# Editing a nanobody against a general stress protein

This site on a general stress protein from Gemmatimonadota posed a mixed chemical problem. A binder had to cover exposed proline, isoleucine and phenylalanine side chains while accommodating the histidines, acidic groups and polar backbone of nearby loops.

Target sequence: MKQIASRQDVDEALGQDGAIVFKYSMTCPISANARREMDSFLERRPDAPVFKLDVHEAAEASEYVSEKTGLEHESPQVIIVRGGKPDWHATHFDVTASALEEQTG

Starting nanobody: DVQLVESGGGLVQAGGSLRLSCAASGFTLRSYLMYWGRQAPGKGREWVSGIKKYSGTTAYASSVKGRFTISRDNAKNTLYLQMNNLKPEDTALYYCARHDSDPGSESYWGQGTQVTVSS

In silico complex, binder last:
Amino acid sequence: MKQIASRQDVDEALGQDGAIVFKYSMTCPISANARREMDSFLERRPDAPVFKLDVHEAAEASEYVSEKTGLEHESPQVIIVRGGKPDWHATHFDVTASALEEQTG
Amino acid sequence: DVQLVESGGGLVQAGGSLRLSCAASGFTLRSYLMYWGRQAPGKGREWVSGIKKYSGTTAYASSVKGRFTISRDNAKNTLYLQMNNLKPEDTALYYCARHDSDPGSESYWGQGTQVTVSS
């Protein structure tokens, strides 16, 4: 899982077809649950191109994701990028391993 | 002012039931994602159950699924957690919270209500 810390990291992630951008908070219990779901997904798909973004530590990068994708900011939030555009996204307790497997499968 | 006041906690035997209430003021419950969390002594906060804004779609942590039911009464602006088949590991301070996704913002939560499950 590669970390996003800057606007440049966002541009790099969004330029990769099939990239999975995972926005989360370290202090939010809903994000803690989403991180467990993401870890479960990665156990089955260890080569999945997941880019993680801490919404508090990297607040500017988080805002930039919303600017580039046109999606309203949420935390936790996962976005799958295809063809340079957001193809699919989920928020909060909809961030599940099974949903990610379904969308990447 | 946003305020969340939990009640309904107490001491209960394993296998028993409790119903928690969370009275909300300063905002409309229906307009926000609301959740119950809990914190056992010496542990971090654990998400227990959530209910989506407007639709009211619910979700549960695997440890409580099938035993706990979240609900809300929009007319009373009150969130509930029905807890059945309680276990000693459910012992914790239970709090309700209004989720806030904004960077630099924090979720609003109450002071909590203690649930203690004895064997």
């Amino acid at each position: 899982m590669k970390q996003i810390a800057s606007r440049q990291d966002v541009d790099e992630a969004l330029g990769q077809d099939g990239a999975i951008v995972f926005k989360y908070s370290m202090t939010c219990p809903i994000s803690a649950n989403a991180r467990r779901e993401m870890d479960s997904f990665l156990e089955r798909r260890p080569d999945a191109p997941v880019f993680k973004l801490d919404v508090h530590e990297a607040a500017e990068a988080s805002e930039y994701v919303s600017e580039k994708t046109g999606l309203e900011h949420e935390s936790p939030q996962v976005i799958i990028v295809r063809g340079g555009k957001p193809d699919w996204h989920a928020t909060h307790f909809d961030v599940t391993a099974s949903a990610l497997e379904e969308q990447t499968g | 002012d946003v305020q969340l006041v939990e009640s309904g906690g107490g001491l209960v035997q394993a296998g028993g039931s409790l119903r928690l209430s969370c009275a909300a003021s300063g905002f409309t419950l229906r307009s926000y994602l609301m959740y119950w969390g809990r914190q056992a002594p010496g542990k971090g906060r654990e998400w227990v159950s959530g209910i989506k804004k407007y639709s009211g779609t619910t979700a549960y942590a695997s440890s409580v699924k099938g035993r706990f039911t979240i609900s809300r009464d929009n007319a009373k602006n009150t969130l509930y957690l029905q807890m059945n088949n309680l276990k000693p590991e459910d012992t914790a301070l239970y709090y309700c919270a209004r989720h806030d996704s904004d960077p630099g913002s924090e979720s609003y939560w109450g002071q909590g209500t203690q649930v203690t499950v004895s064997s």

Numbering is sequential along each chain and follows no antibody scheme. Residues belong to the binder unless marked as the target's.

Initially, framework residue W47 lay against target P29, I30, N33 and F93. CDR1 and CDR2 gathered around the same largely nonpolar surface, while CDR3 reached the target loop from H73 to S75. All structures and outcomes here came from computation, and none was measured experimentally. Each design was made from, and compared with, the best one so far, called the reference.

## K to F at position 52

K52 in CDR2 rested on target F93 and formed a salt bridge with target D94. Replacing it with F was predicted to diminish binding greatly. No reliable pose emerged, and the ring probably could not compensate for the missing charge pair.

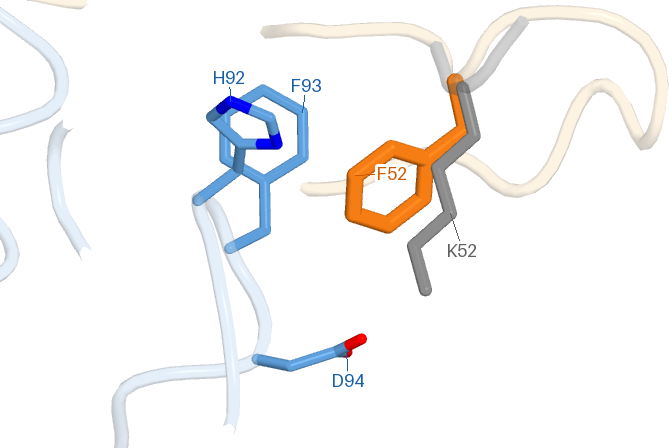
K to F at position 52, with the old side chain gray, the new one orange, and target H92, F93 and D94 blue. Each close-up shows one of several predicted models, with close polar atoms joined by dashes; some don't hold up in repeat predictions, and the text doesn't count them.

## T to K at position 57

T57 in CDR2 only grazed target F93. The edit to K was predicted to be harmless, but brought no gain and was not kept. K57 formed a salt bridge with target D94, perhaps adding little because K52 already paired with that carboxylate.

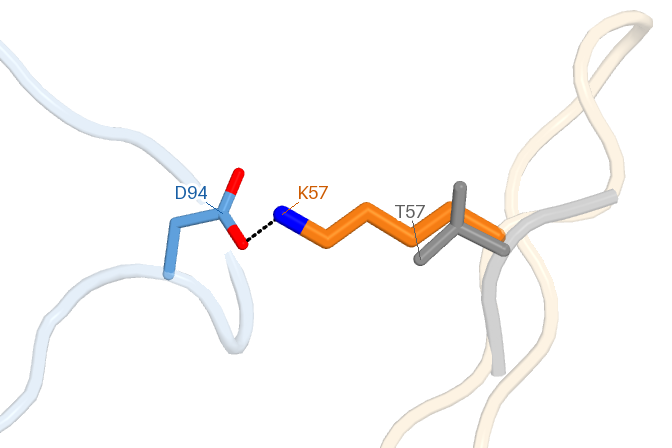
T to K at position 57, beside target D94.

## L to Y at position 33, P to L at position 103

L33 in CDR1 lay against target H92 and F93, and P103 in CDR3 against target H73. With Y and L in their places, the design was expected to be a weaker binder. Its placement was uncertain, so contacts could not show which larger side chain was responsible.

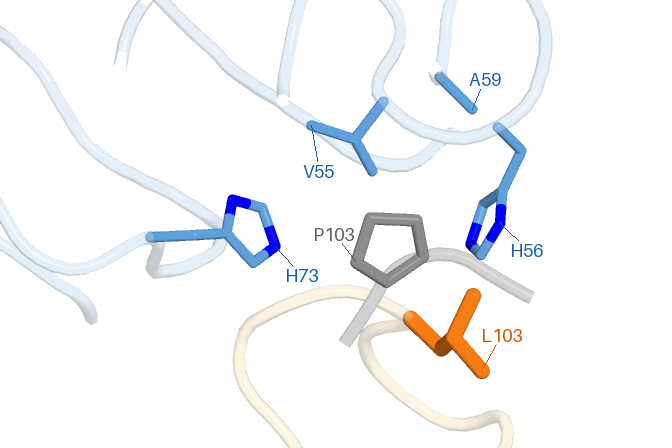
P to L at position 103, overlaid on the reference pose near target V55, H56 and H73.

## L to Q at position 33, I to N at position 51

Polar amides replaced L33, which covered target H92 and F93, and I51 in CDR2, which brushed target F93. The pair was predicted to be very harmful, and no dependable pose was found. Lost nonpolar contact or a disturbed nanobody core could have been the cause.

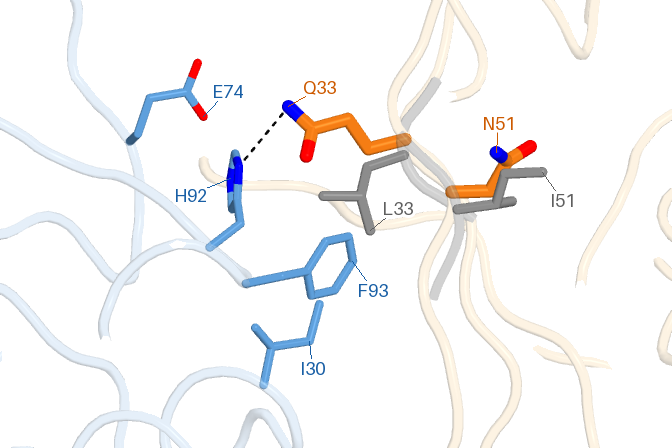
L to Q at position 33 and I to N at position 51, near target H92 and F93.

## L to R at position 33, G to A at position 104

L33 sat on target H92 and F93, while G104 in CDR3 scarcely reached target H56. Editing them to R and A was expected to reduce affinity. R33 stayed against target H92 and hydrogen bonded to it, and S105 gained a bond to target S75. However, neither R33 nor K52 rested on target F93, and S101 no longer nestled against target S75. The new bonds may not have repaid that lost coverage.

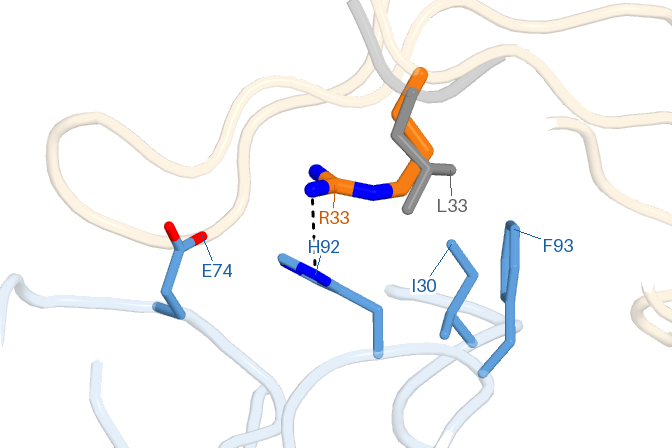
L to R at position 33, with target I30, E74, H92 and F93.

## G to W at position 50

G50 in CDR2 made only glancing contact with target F93. A W here was predicted to diminish binding sharply. No credible pose resulted, possibly because an indole had no room where W47 and A59 already met that ring.

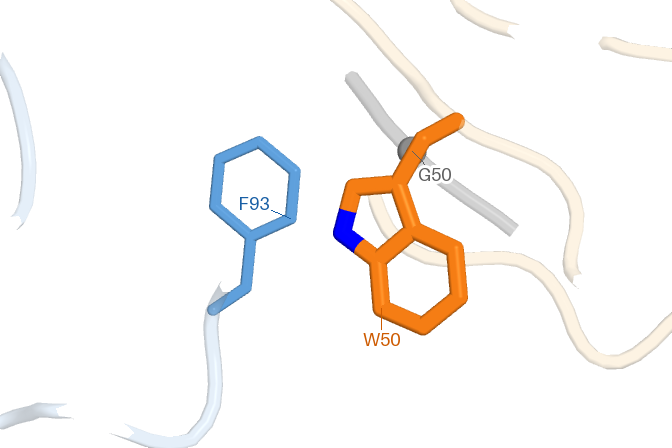
G to W at position 50, beside target F93.

## K to N at position 52

A short, neutral N replaced the K that lay along target F93 and paired with target D94. This design was expected to be a much weaker binder and could not be placed reliably. Together with the F variant, it suggested that the position needed both reach and positive charge.

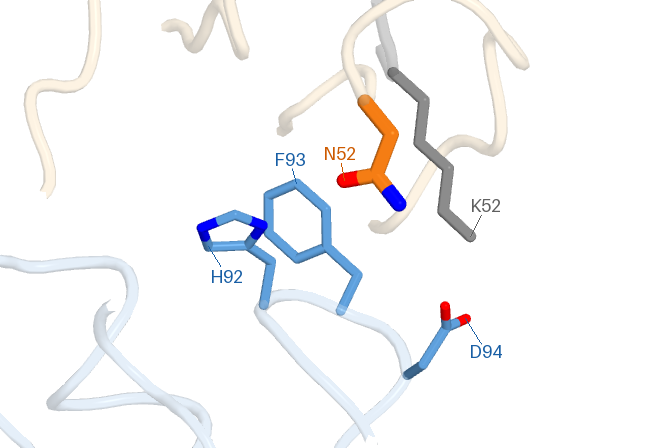
K to N at position 52, with target H92, F93 and D94.

## T to I at position 57, G to A at position 104

T57 and G104 were peripheral, just reaching target F93 and H56 respectively. The edits to I and A were expected to leave affinity about unchanged, and neither was kept. I57 found no lasting contact, and A104 remained marginal. S101 lost its contacts with target S75, which hinted that they were dispensable.

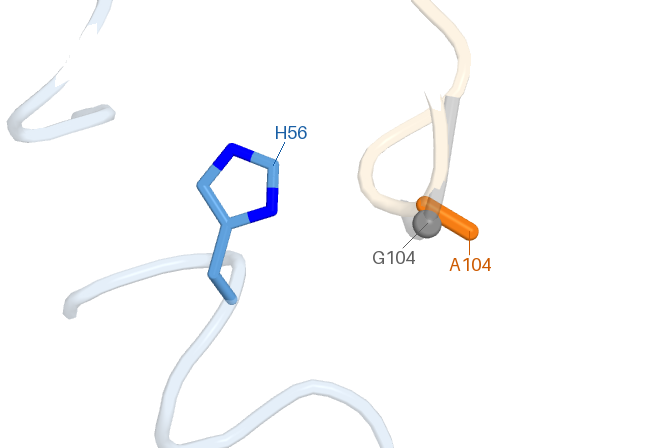
G to A at position 104, near target H56.

## L to I at position 33, Y to T at position 35

In CDR1, L33 met target H92 and F93, and Y35 covered target P29 and I30. Introducing I and T was predicted to be harmful. The pose was unresolved, though altered branching at 33 or loss of the ring at 35 could have loosened the fit.

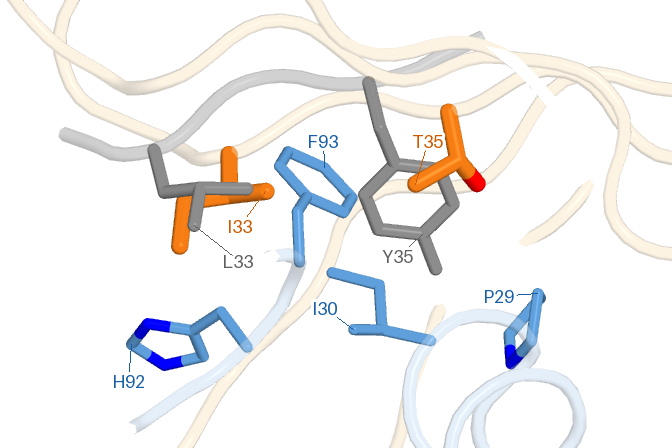
L to I at position 33 and Y to T at position 35, with target P29, I30, H92 and F93.

## R to T at position 30

R30 in CDR1 had no persistent contact with the target. Changing it to T was predicted to be harmless, and the reference stayed as it was. T30 found no partner either, consistent with a position outside the interface.

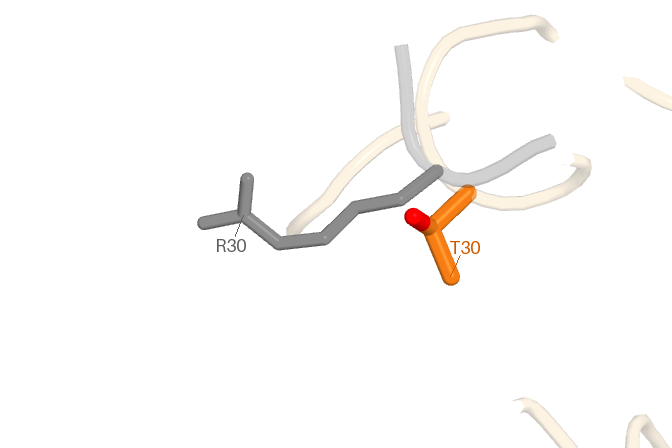
R to T at position 30, with no target residue near enough to draw.

## S to Y at position 101, D to L at position 102

S101 in CDR3 fitted against target E74 and S75, hydrogen bonding to target H73, E74, H92 and the S75 backbone. D102 skimmed target H56 and H73. The edits to Y and L were expected to reduce affinity. Y101 retained only the bond from its backbone to target H73, L102 grazed that histidine, and Y35 left target P29. The added bulk may have disrupted the polar network without replacing it.

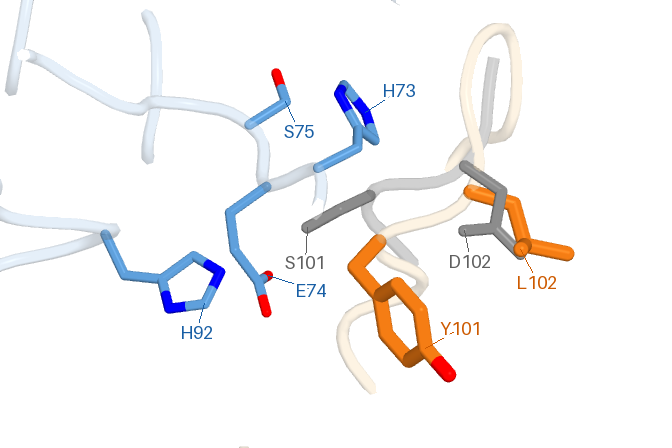
S to Y at position 101 and D to L at position 102, with target H73, E74, S75 and H92.

## H to M at position 99, S to H at position 101

H99 in CDR3 lay on target I30 and H92 and bonded to the target S75 backbone, while S101 held its polar network. Editing them to M and H was predicted to boost binding, and this design became the reference.

M99 kept both packing partners, whereas H101 only brushed target H73 and E74. The P103 backbone now bonded to target H73, and S105 settled against target S75, bonding to its backbone. A flexible nonpolar M may have suited the pocket while other loop residues took over the polar work, but neither edit was tested alone.

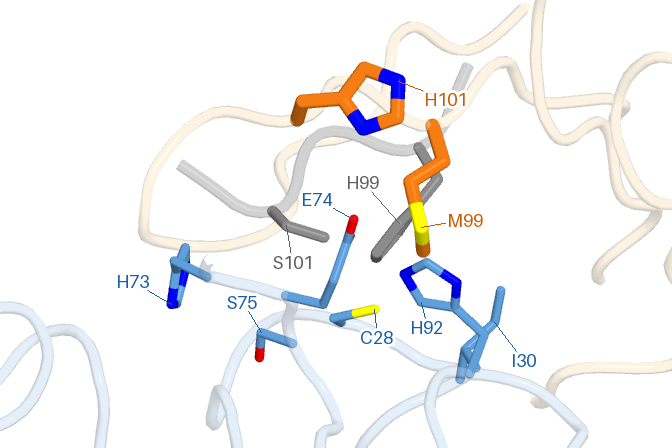
H to M at position 99 and S to H at position 101, with target I30, H73, E74, S75 and H92.

## M to T at position 99, P to Y at position 103

M99 spanned target I30 and H92, and the P103 backbone bonded to target H73. With T and Y, a weaker binder was expected. T99 hardly reached target I30, Y103 only skimmed target H56 and H73, and S105 lost its hold on target S75. T was perhaps too short, although Y could also have displaced the loop.

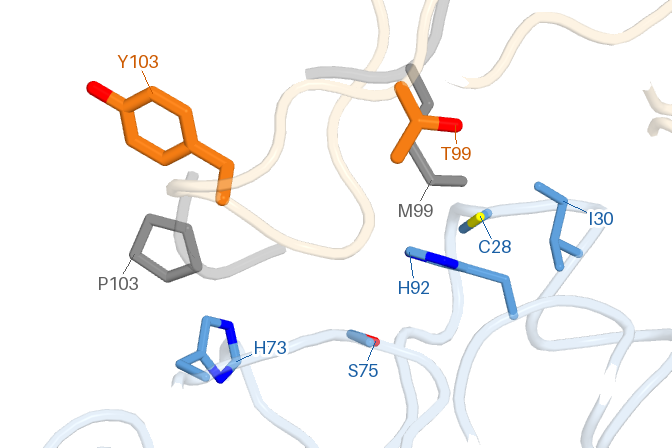
M to T at position 99 and P to Y at position 103, with target I30, H73, S75 and H92.

## Y to K at position 35, K to Y at position 52

In this reference, Y35 touched target I30, and K52 still engaged target F93 and D94. Exchanging their side chains was predicted to be severely harmful. No trustworthy pose remained, plausibly because a charge now faced a nonpolar patch and the salt bridge was gone.

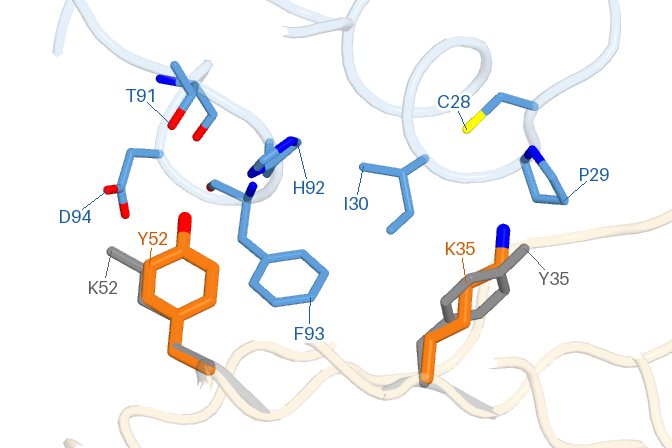
Y to K at position 35 and K to Y at position 52, overlaid on the reference pose near target I30, F93 and D94.

## P to E at position 103, S to N at position 105

P103 bonded through its backbone to target H73, and S105 held target S75. The edits to E and N were predicted to leave binding much the same and were not carried forward. E103 had no stable partner, but N105 lay against target E74 and S75, bonding to the former and to the latter's backbone. Gains and losses may have cancelled.

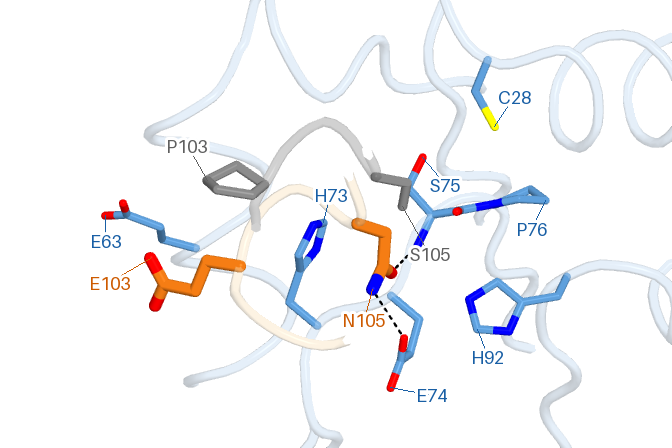
P to E at position 103 and S to N at position 105, with target H73, E74 and S75.

## Y to L at position 35

The ring of Y35 rested on target I30. Substituting L was expected to reduce affinity greatly. The design had no convincing pose, suggesting that nonpolar character was insufficient without the reach, flat shape or hydroxyl of Y.

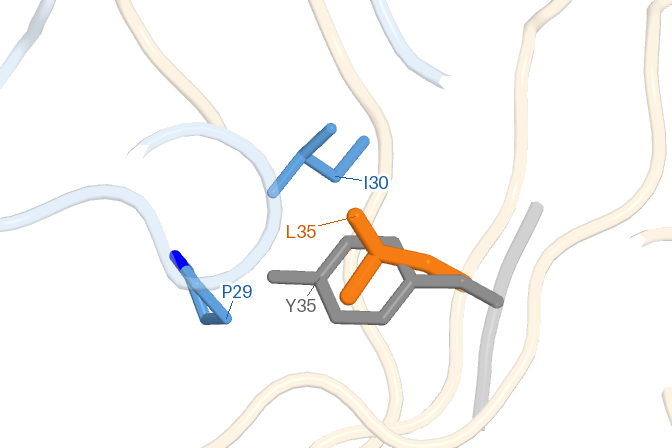
Y to L at position 35, with target P29 and I30.

## G to N at position 104

G104 lay at the edge of contact with target S25, C28, V55 and H56. The edit to N was expected to enhance affinity and was carried into the reference. N104 hydrogen bonded to target H73, while P103 traded its backbone bond for close contact with target H73 and E74. S105 released target S75. The amide probably gave the loop an anchor that outweighed those losses.

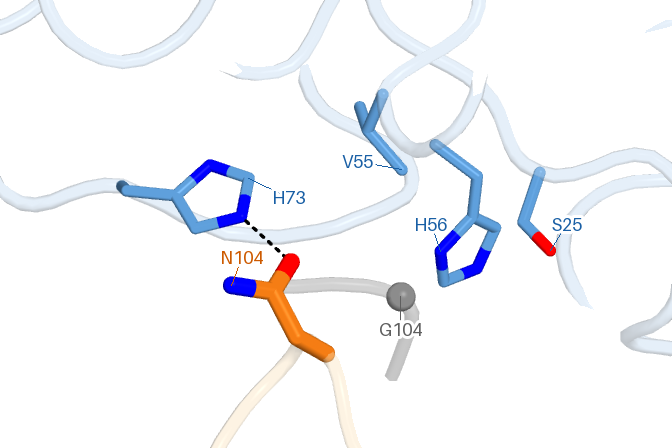
G to N at position 104, with target S25, V55, H56 and H73.

## P to T at position 103

P103 now pressed against target H73 and E74. Replacing it with T was predicted to diminish binding greatly, and T103 made no lasting contact. The rigid ring may have both supplied contact and shaped the loop. Since E had been tolerated earlier alongside N105, that role probably depended on the neighbouring residues.

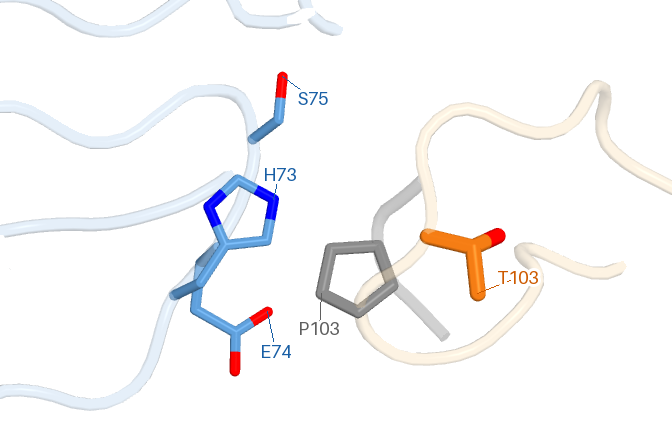
P to T at position 103, with target H73, E74 and S75.

## The resulting design

The best design carried H to M at position 99, S to H at position 101 and G to N at position 104. It was expected to be a much stronger binder than the start, with moderate confidence in the modelled interface.

Final sequence: DVQLVESGGGLVQAGGSLRLSCAASGFTLRSYLMYWGRQAPGKGREWVSGIKKYSGTTAYASSVKGRFTISRDNAKNTLYLQMNNLKPEDTALYYCARMDHDPNSESYWGQGTQVTVSS

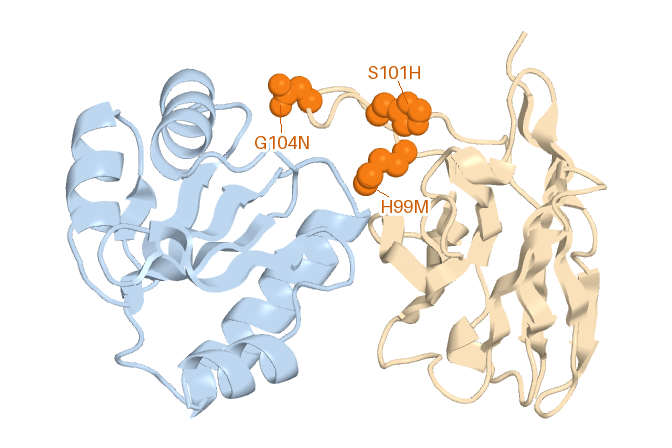
The whole final complex, with the target pale blue, the binder pale orange and the side chains that differ from the start as orange spheres.

## What this target wants from a binder

The predictions favored nonpolar cover for target P29, I30, H92 and F93, supplied by L33, an aromatic Y35, and the unedited W47 and A59. They also favored a long, positive K52 that could lie along target F93 and pair with target D94. In CDR3, the preferred combination was a flexible nonpolar M99 against target H92, accompanied by H101, with P103 against target H73 and E74 and an amide at 104 bonding to target H73.

The predictions argued against removing the charge at 52, losing the ring at 35, putting a bulky residue at 50, or replacing P103 with T once N104 was present. Every design that changed L33 fared worse, although each carried another edit. The peripheral edits at 30 and 57 offered no predicted gain, even when one added a salt bridge.